# Nanobody designs against a plant Mediator subunit 15 KIX domain

The target was the KIX domain-containing Mediator complex subunit 15 protein from flowering plants (Mesangiospermae). Its site was a helical surface where aliphatic side chains lay beside polar and charged ones.

Target sequence: MDAGDDWRAQLQPAARGRIVNKIVLTLRKHLPVSVPEGLVELQRIAVRFEDKVYAAATSQSDYLRKISLKLLSMESYANTQQNPGPGHIRQE

Starting nanobody: QVQLVESGGGLVQAGGSLRLSCAASGSISSFLSVGWYRQAPGKERELVAAIFNILDVTYYADSVKGRFTISRDNAKNTVYLQMNSLKPEDTAVYYCAAAGRRTDDIYWGQGTQVTVSS

A model of the two together, with the target as the first chain:
């Protein structure tokens, strides 16, 4: 219980911005969006996800862990698409 | 409440240039996107150019690529549209617009007239 020192005071707004940027870039890799309205919505999804984790996390390490698990799960899906068993498909 | 104020419109000869400015009452970097729309008489409003602030990429309509450049100055809370090689087809009311973080959260300026004569 961090009654006296809110962990959020140590997390700079710029650091949150970089995390949101990473989330939106990862989302875009898996949701190919080309129209401007879709790009706005992709950004809204990333902002809302980060906001929810920021509000709910119990510590900075909990916050970073929840963000990292989500990013890893998206990258694991992408890696499966790139190194699939039955779908060794992609010629890059 | 967020306010957007356009300036820089006017009458210009074909081939000429204009620079539109959009001053915001709040921080423009806090929006998800900022950009310019235009509406000519009898036509639908169309997106001309936009900056997507988190992705840090720009969009241009095909009709203006290579001629128009969008930019921003965060210190002045201002978005610019540099319009070069203007054509009569560019004649329209130009609106500054910004998309906020909430669904359906969009802010519009009052518009500035751009008229390109032959």
């Amino acid at each position: 219980m961090d009654a006296g020192d809110d962990w959020r005071a140590q997390l700079q707004p710029a650091a949150r911005g970089r995390i949101v940027n990473k989330i939106v870039l990862t989302l875009r890799k898996h949701l190919p969006v080309s129209v401007p309205e879709g790009l706005v919505e992709l950004q809204r999804i990333a902002v809302r996800f980060e906001d929810k984790v920021y509000a709910a996390a119990t510590s900075q390490s909990d916050y970073l862990r929840k963000i990292s698990l989500k990013l890893l799960s998206m990258e694991s899906y992408a890696n499966t698409q790139q190194n699939p068993g039955p779908g060794h498909i992609r010629q890059e | 409440q967020v306010q957007l104020v356009e300036s820089g419109g006017g009458l210009v000869q074909a081939g000429g240039s204009l620079r539109l400015s959009c001053a915001a009452s709040g921080s423009i970097s806090s929006f998800l996107s900022v950009g310019w729309y235009r509406q000519a008489p009898g036509k639908e409003r169309e997106l001309v150019a936009a900056i997507f602030n988190i992705l840090d990429v720009t969009y241009y309509a095909d009709s203006v690529k290579g001629r128009f450049t969008i930019s921003r100055d965060n210190a002045k809370n201002t978005v610019y549209l540099q319009m070069n090689s203007l054509k009569p087809e560019d004649t329209a009311v130009y609106y500054c617009a910004a998309a906020g973080r909430r669904t359906d959260d969009i802010y519009w300026g009052q518009g500035t007239q751009v008229t390109v004569s032959s």

All structures and effects came from comparing computer predictions, and none was measured. Numbering is sequential along each chain and follows no antibody scheme. Each trial changed the nanobody and was compared with the baseline, the best design up to that point.

At the start, the binder's CDR2 covered a hydrophobic patch running from target Val20 to Val40. CDR1 met target Gln43 and Arg44, while CDR3 reached Arg44, Val47 and Arg48.

## Trial 1: CDR3

In silico, Asp104→Phe lowered affinity sharply. Asp104 had only grazed target Arg44, and the variant could not be placed reliably. Losing a negative charge and adding a bulky ring near that arginine may have been unfavorable, though so faint a contact explained little.

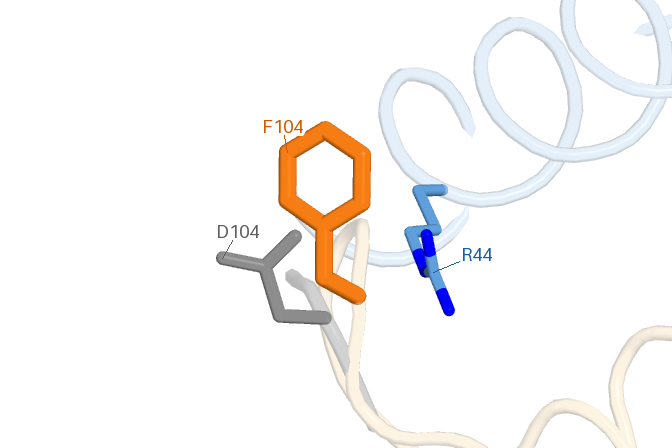
Asp104→Phe near target Arg44, overlaid on the earlier pose, with the old side chain gray, the new one orange and target residues blue. Only one of the repeated predictions is pictured each time, with dashes for its possible hydrogen bonds; the text counts only contacts that most of the models share.

## Trial 2: CDR2 and CDR3

Engineered into the baseline, Phe52→His + Leu55→Phe + Asp105→Glu greatly loosened predicted binding. Phe52 had covered target Pro36, Leu39 and Val40, Leu55 had rested against Val24, Leu39 and Gln43, and Asp105 had made a backbone hydrogen bond with Arg44. No dependable pose emerged. A more polar ring at 52 or extra bulk at 55 may have spoiled the hydrophobic fit.

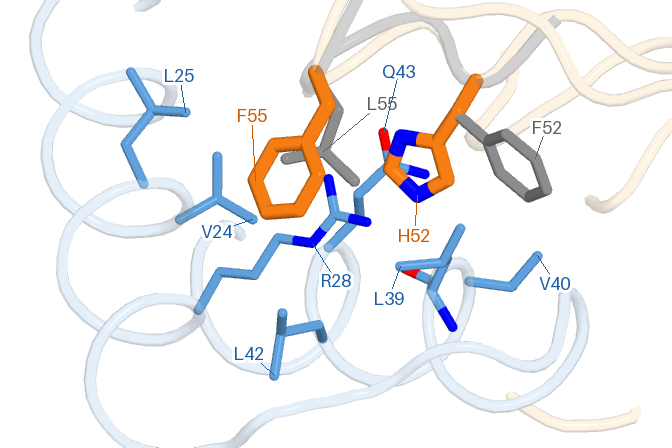
Leu55→Phe and Phe52→His overlaid on the earlier pose, near target Val24, Leu39, Val40 and Gln43.

## Trial 3: CDR2 and CDR3

With Phe52→Lys + Leu55→Arg + Gly100→Glu, computed affinity worsened severely. The pose became uncertain. Two positive charges replaced side chains that had shared target Leu39, plausibly a costly exchange on a nonpolar surface. The effect of changing Gly100, whose backbone had bonded to target Arg44, could not be separated out.

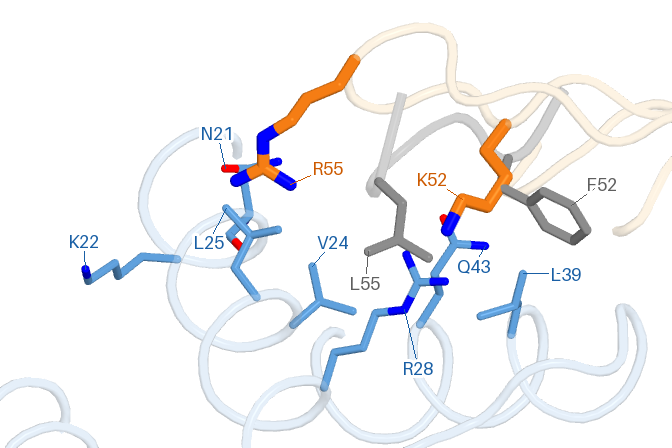
Phe52→Lys and Leu55→Arg overlaid on the earlier pose, near target Val24, Arg28, Leu39 and Gln43.

## Trial 4: CDR2

Under Ile54→Asn, predicted affinity fell steeply. Ile54 had nestled among target Val20, Asn21, Val24 and Gln43, with backbone hydrogen bonds to Asn21 and Gln43. Asparagine kept only packing against Asn21, and binder Leu55 also lost its backbone bond to Gln43. The branched hydrocarbon apparently both covered the valines and held the loop in position for hydrogen bonding.

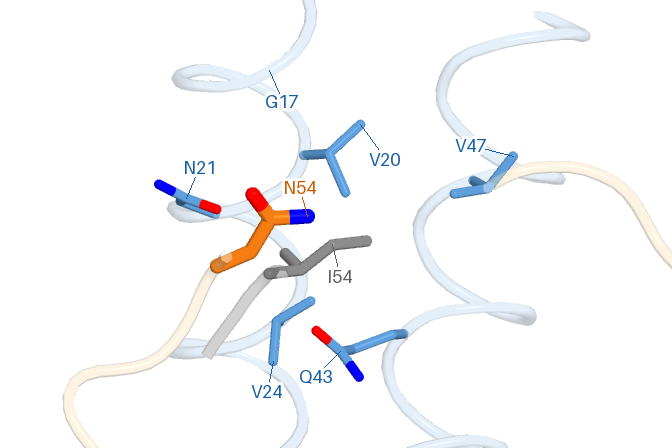
Ile54→Asn beside target Val20, Asn21, Val24 and Gln43.

## Trial 5: CDR2 and CDR3

For modelled binding, Tyr59→Phe + Gly100→Arg + Arg101→Tyr was highly detrimental. Tyr59 had leaned on target Pro36, Gly100 had bonded to Arg44, and Arg101 had lain against Val47. The variant had no trustworthy placement. Arginine at 100 might have repelled the target's arginines, but no change was isolated.

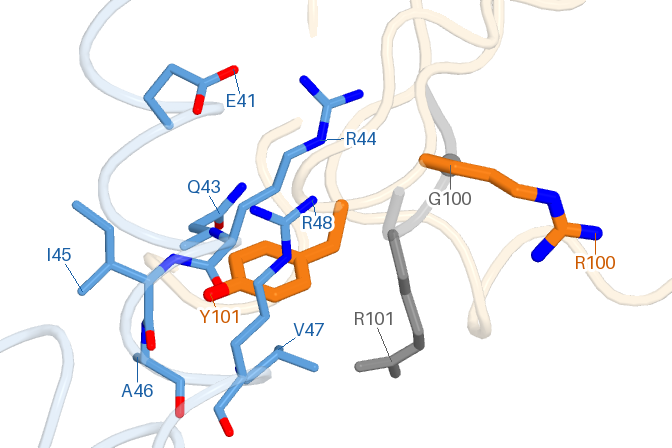
Arg101→Tyr and Gly100→Arg overlaid on the earlier pose, near target Arg44, Val47 and Arg48.

## Trial 6: CDR2 and CDR3

In simulation, Phe52→Leu + Leu55→Thr + Asp105→Gln cut affinity substantially. Leu52 touched target Leu39 and Gln43 but left Pro36 and Val40. Thr55 retained only Val24, and Gln105 merely brushed Arg44. Binder Ile54 lost its Val24 packing and Asn21 bond, and binder Arg102 its bond to Arg44. The smaller CDR2 side chains probably left the patch underfilled.

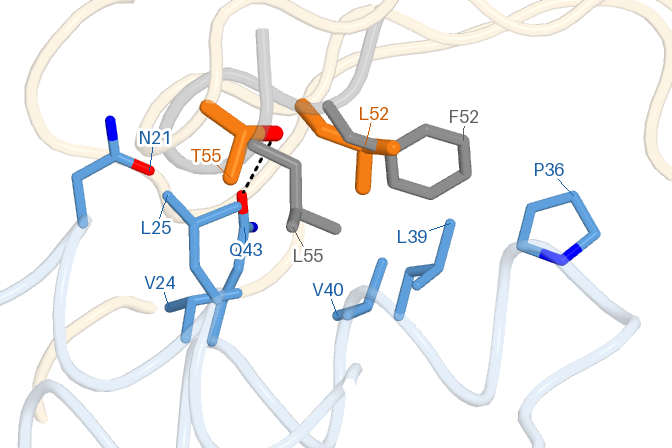
Leu55→Thr and Phe52→Leu beside target Val24, Pro36, Leu39, Val40 and Gln43.

## Trial 7: CDR1, CDR2 and CDR3

Built into the baseline, Leu32→Arg + Phe52→Leu + Arg101→Tyr was predicted to loosen binding considerably. Leu32 had lain against target Gln43 and Arg44, its backbone bonded to Gln43. No reliable complex was found. Positive charge beside Arg44 was one possible cause, alongside disturbed packing at binder positions 52 and 101.

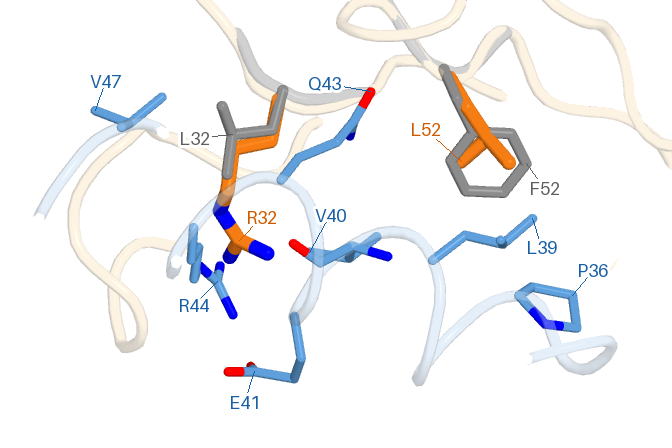
Leu32→Arg and Phe52→Leu overlaid on the earlier pose, near target Leu39, Val40, Gln43 and Arg44.

## Trial 8: CDR2 and CDR3

With Ile54→Trp + Leu55→Pro + Arg101→Val, expected affinity became far worse. Ile54 and Leu55 had both made backbone bonds to target Gln43, and Arg101 had reached Val47. The variant's position was unresolved. Tryptophan may have crowded the site, while proline restricts the backbone and lacks an amide hydrogen to donate.

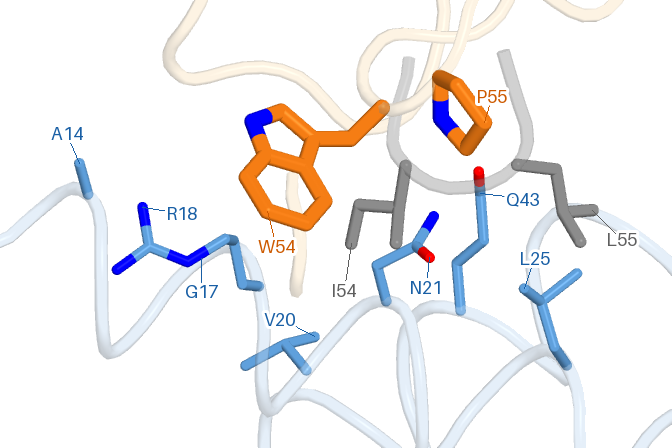
Ile54→Trp and Leu55→Pro overlaid on the earlier pose, near target Val20, Asn21, Leu25 and Gln43.

## Trial 9: CDR1 and CDR2

Under Leu32→Trp + Phe52→Leu + Tyr59→Met, computed affinity dropped a long way. No convincing pose remained. Both binder rings that had met target Pro36 were removed, and a large one was added beside Gln43 and Arg44. Hydrophobic character was broadly retained, which suggested that shape mattered too.

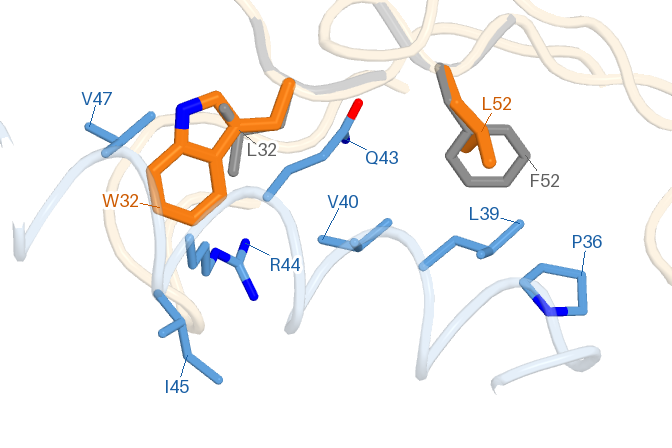
Leu32→Trp and Phe52→Leu overlaid on the earlier pose, near target Pro36, Val40, Gln43 and Arg44.

## Trial 10: CDR1, CDR2 and CDR3

For predicted binding, Leu32→Tyr + Phe52→Tyr + Ala99→Ser was very harmful. Leu32 had contacted target Gln43 and Arg44, while Phe52 and Ala99 had shared Val40. Each replacement brought a hydroxyl, which is costly to bury without a partner, but the pose was too uncertain to test that explanation.

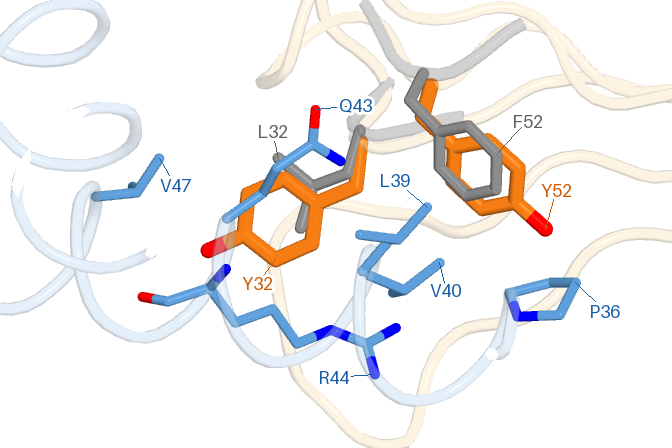
Leu32→Tyr and Phe52→Tyr overlaid on the earlier pose, near target Pro36, Leu39, Val40 and Gln43.

## Trial 11: CDR1, CDR2 and CDR3

In silico, Ser33→Asp + Phe52→Pro + Asp105→Glu lowered affinity heavily. The binder shifted. Ser33 had skimmed target Val40, whereas Asp33 formed a salt bridge with Arg44. Pro52 left the hydrophobic patch for Gln43, and Glu105 held no lasting contact.

Binder Leu32 lost target Gln43 and gained Arg48, and binder Ile54 lost Val20. Binder Leu47 and Tyr59 picked up Glu37 and Leu39, respectively. The new contacts evidently did not repay the loss of the original fit.

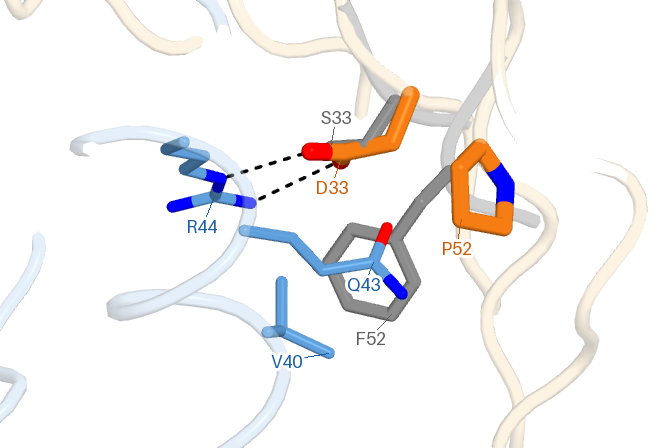
Phe52→Pro and Ser33→Asp near target Val40, Gln43 and Arg44, with the old binder overlaid on the new pose.

## Trial 12: CDR2 and CDR3

Introduced into the baseline, Phe52→Val + Ile54→Val + Arg102→Gly greatly weakened modelled binding. The complex could not be placed with confidence. Shorter side chains at 52 and 54 probably covered less of target Val20, Val24, Leu39 and Val40. Glycine may also have slackened the backbone where Arg102 had bonded to target Arg44.

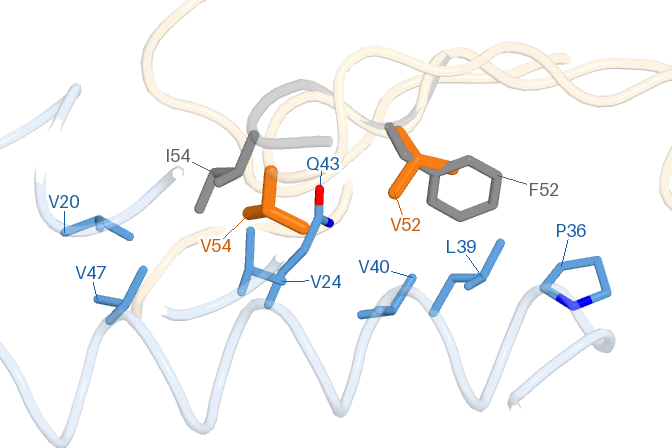
Ile54→Val and Phe52→Val overlaid on the earlier pose, near target Val20, Val24, Leu39 and Val40.

## Trial 13: CDR3

With Gly100→Glu, predicted affinity improved, and the variant became the baseline. Glu100 only grazed target Arg44, giving up glycine's backbone bond, and binder Arg102 lost its bond there too. However, binder Asp104 gained salt bridges with target Arg44 and Arg48.

The benefit therefore seemed indirect, perhaps from a reshaped loop and added negative charge near a basic surface. It also pointed to the CDR2 changes as the likely problem in trial 3.

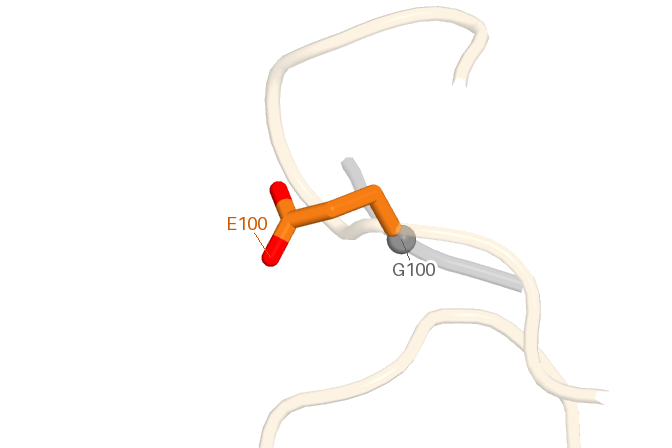
Gly100→Glu, with no target residue close enough to be drawn.

## Trial 14: CDR2 and CDR3

Under Val57→Ile + Ala99→Asp + Asp104→Ser, computed affinity rose, and all three changes joined Glu100 in the baseline. Ile57 kept valine's faint contact with target Arg28 and also brushed Leu39. Asp99 packed against target Val40, which Ala99 had by then only skimmed.

Ser104 surrendered the salt bridges, but binder Glu100 and Arg102 gained backbone bonds to target Arg44 and Arg48, respectively. CDR3 may have settled more closely against the helix while keeping its net charge, though no single change could be credited.

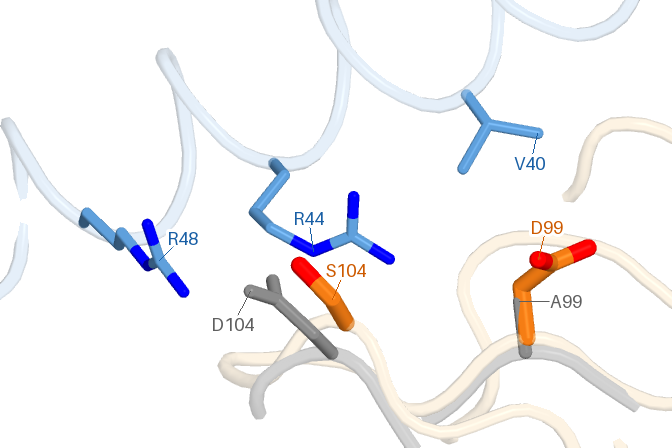
Asp104→Ser and Ala99→Asp beside target Val40, Arg44 and Arg48.

## Trial 15: CDR2

For expected binding, Phe52→Gly was severely detrimental. Removing the ring that had spanned target Pro36, Leu39 and Val40 left no credible pose. This lone change supported reading Phe52 as a hydrophobic anchor, consistent with the predicted losses in every earlier variant that replaced it.

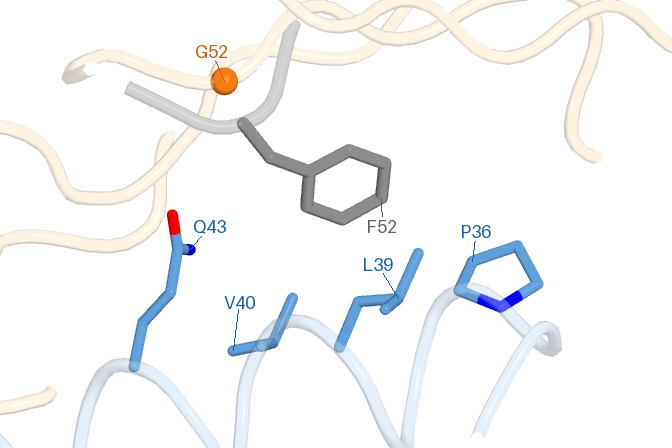
Phe52→Gly overlaid on the earlier pose, near target Pro36, Leu39, Val40 and Gln43.

## Trial 16: CDR3

In the model, Arg101→Tyr reduced affinity drastically. Arg101 had rested on target Val47, and the variant had no dependable placement. A flexible chain may have fitted where a rigid ring could not, although that contact alone hardly explained the size of the loss. The same change could have contributed in trials 5 and 7.

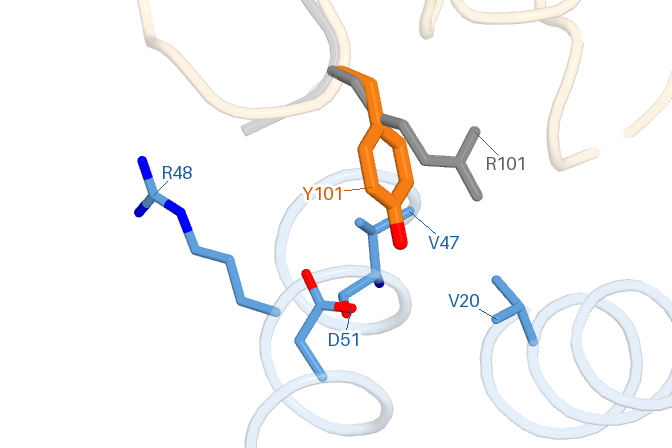
Arg101→Tyr overlaid on the earlier pose, near target Val20, Val47, Arg48 and Asp51.

## Trial 17: CDR2 and CDR3

Engineered into the baseline, Ile54→Val + Arg102→Gly + Thr103→Gly strongly loosened predicted binding. Val54 touched target Asn21, Val24 and Leu25 but lost Val20, Gln43 and isoleucine's backbone bonds. Gly102 gave up packing on target Val47, a backbone bond to Arg48 and a salt bridge with Asp51. Gly103 kept threonine's backbone bond to Arg44.

Binder Phe52 exchanged target Pro36 for Gln43. At target Arg44, binder Asp99 gained a salt bridge and Ser104 a backbone bond, while Glu100 lost its bond. Those gains apparently could not offset the contacts lost in both loops.

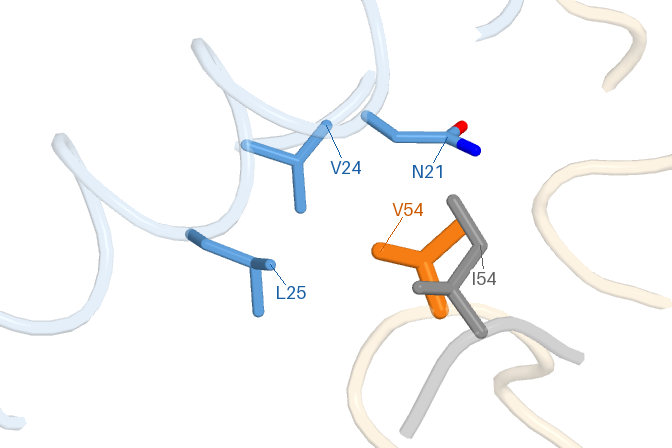
Ile54→Val beside target Asn21, Val24 and Leu25, with the old binder overlaid on the new pose.

## Trial 18: CDR2 and CDR3

With Asn53→Leu + Leu55→Gln + Arg101→Met, modelled affinity worsened greatly. Asn53 had scarcely met target Gln43, and the variant's pose was unreliable. Glutamine put a polar amide where Leu55 had covered target Val24 and Leu39, and methionine removed the charge from the side chain on Val47. Either could have contributed.

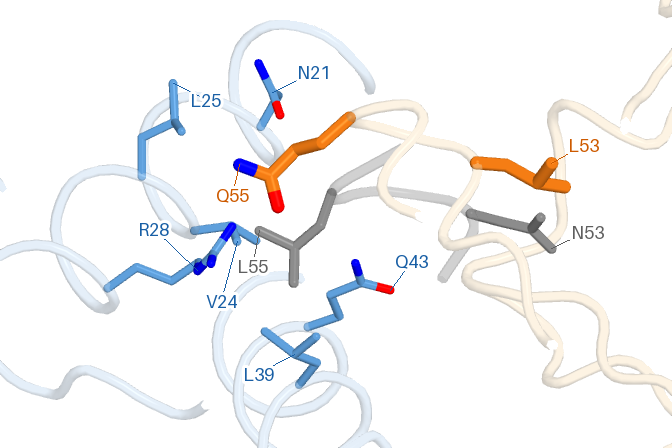
Leu55→Gln and Asn53→Leu near target Val24, Leu39 and Gln43.

## Trial 19: CDR1 and CDR3

Under Leu32→Trp + Arg102→Asp + Ser104→Asp, predicted affinity moved far downward. No secure pose was found. Tryptophan may have crowded Leu32's place among target Val40, Gln43 and Arg44, and Asp102 put a like charge where arginine had paired with target Asp51. Position 104 had only brushed target Arg44 and Arg48, and had accommodated aspartate in earlier baselines.

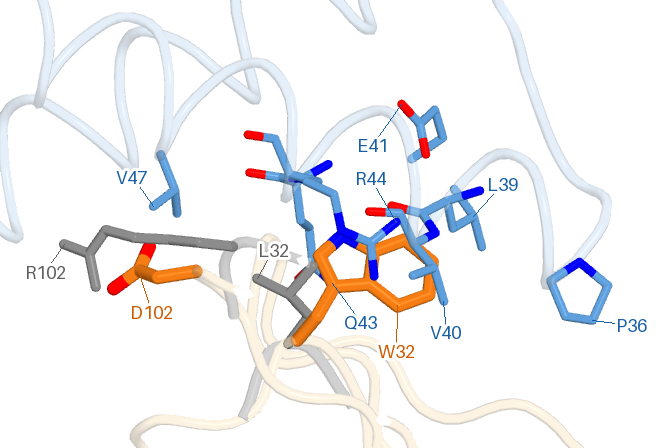
Leu32→Trp and Arg102→Asp overlaid on the earlier pose, near target Val40, Gln43, Arg44 and Val47.

## The best design

The best design came from trial 14 and carried Val57→Ile + Ala99→Asp + Gly100→Glu + Asp104→Ser. It was predicted to bind far better than the start, with a confidently modelled interface.

Final nanobody: QVQLVESGGGLVQAGGSLRLSCAASGSISSFLSVGWYRQAPGKERELVAAIFNILDITYYADSVKGRFTISRDNAKNTVYLQMNSLKPEDTAVYYCAADERRTSDIYWGQGTQVTVSS

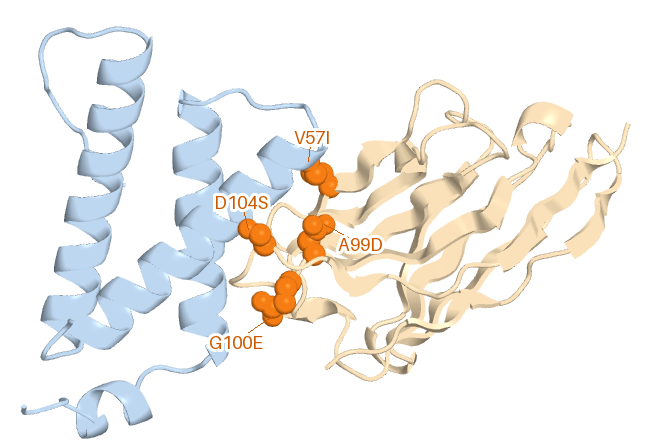
The final complex, with the target pale blue, the binder pale orange and side chains that differ from the start shown as orange spheres.

## What the predictions favored

The predictions favored a closely fitted hydrophobic CDR2: Phe52 over target Pro36, Leu39 and Val40, Ile54 against Val20 and Val24, and Leu55 against Val24 and Leu39. Binder Leu47 and Tyr59 flanked target Pro36, and binder Leu32 covered Val40, Gln43 and Arg44. Target Gln43 received backbone hydrogen bonds from binder positions 32, 54 and 55.

In CDR3, they favored acidic residues at 99 and 100, small polar Ser104, and backbone bonds to target Arg44 and Arg48. Of these changes, only Glu100 was tested alone. The long, basic Arg101 and Arg102 remained against target Val47, with Arg102 also pairing with Asp51, so negative charge appeared useful only in particular places.

The clearest changes to avoid were stripping the ring from binder position 52, making 54 polar, and placing an aromatic ring at 101 or 104. Combined changes also argued, less directly, against enlarging Leu32 or replacing Leu55 or Arg102.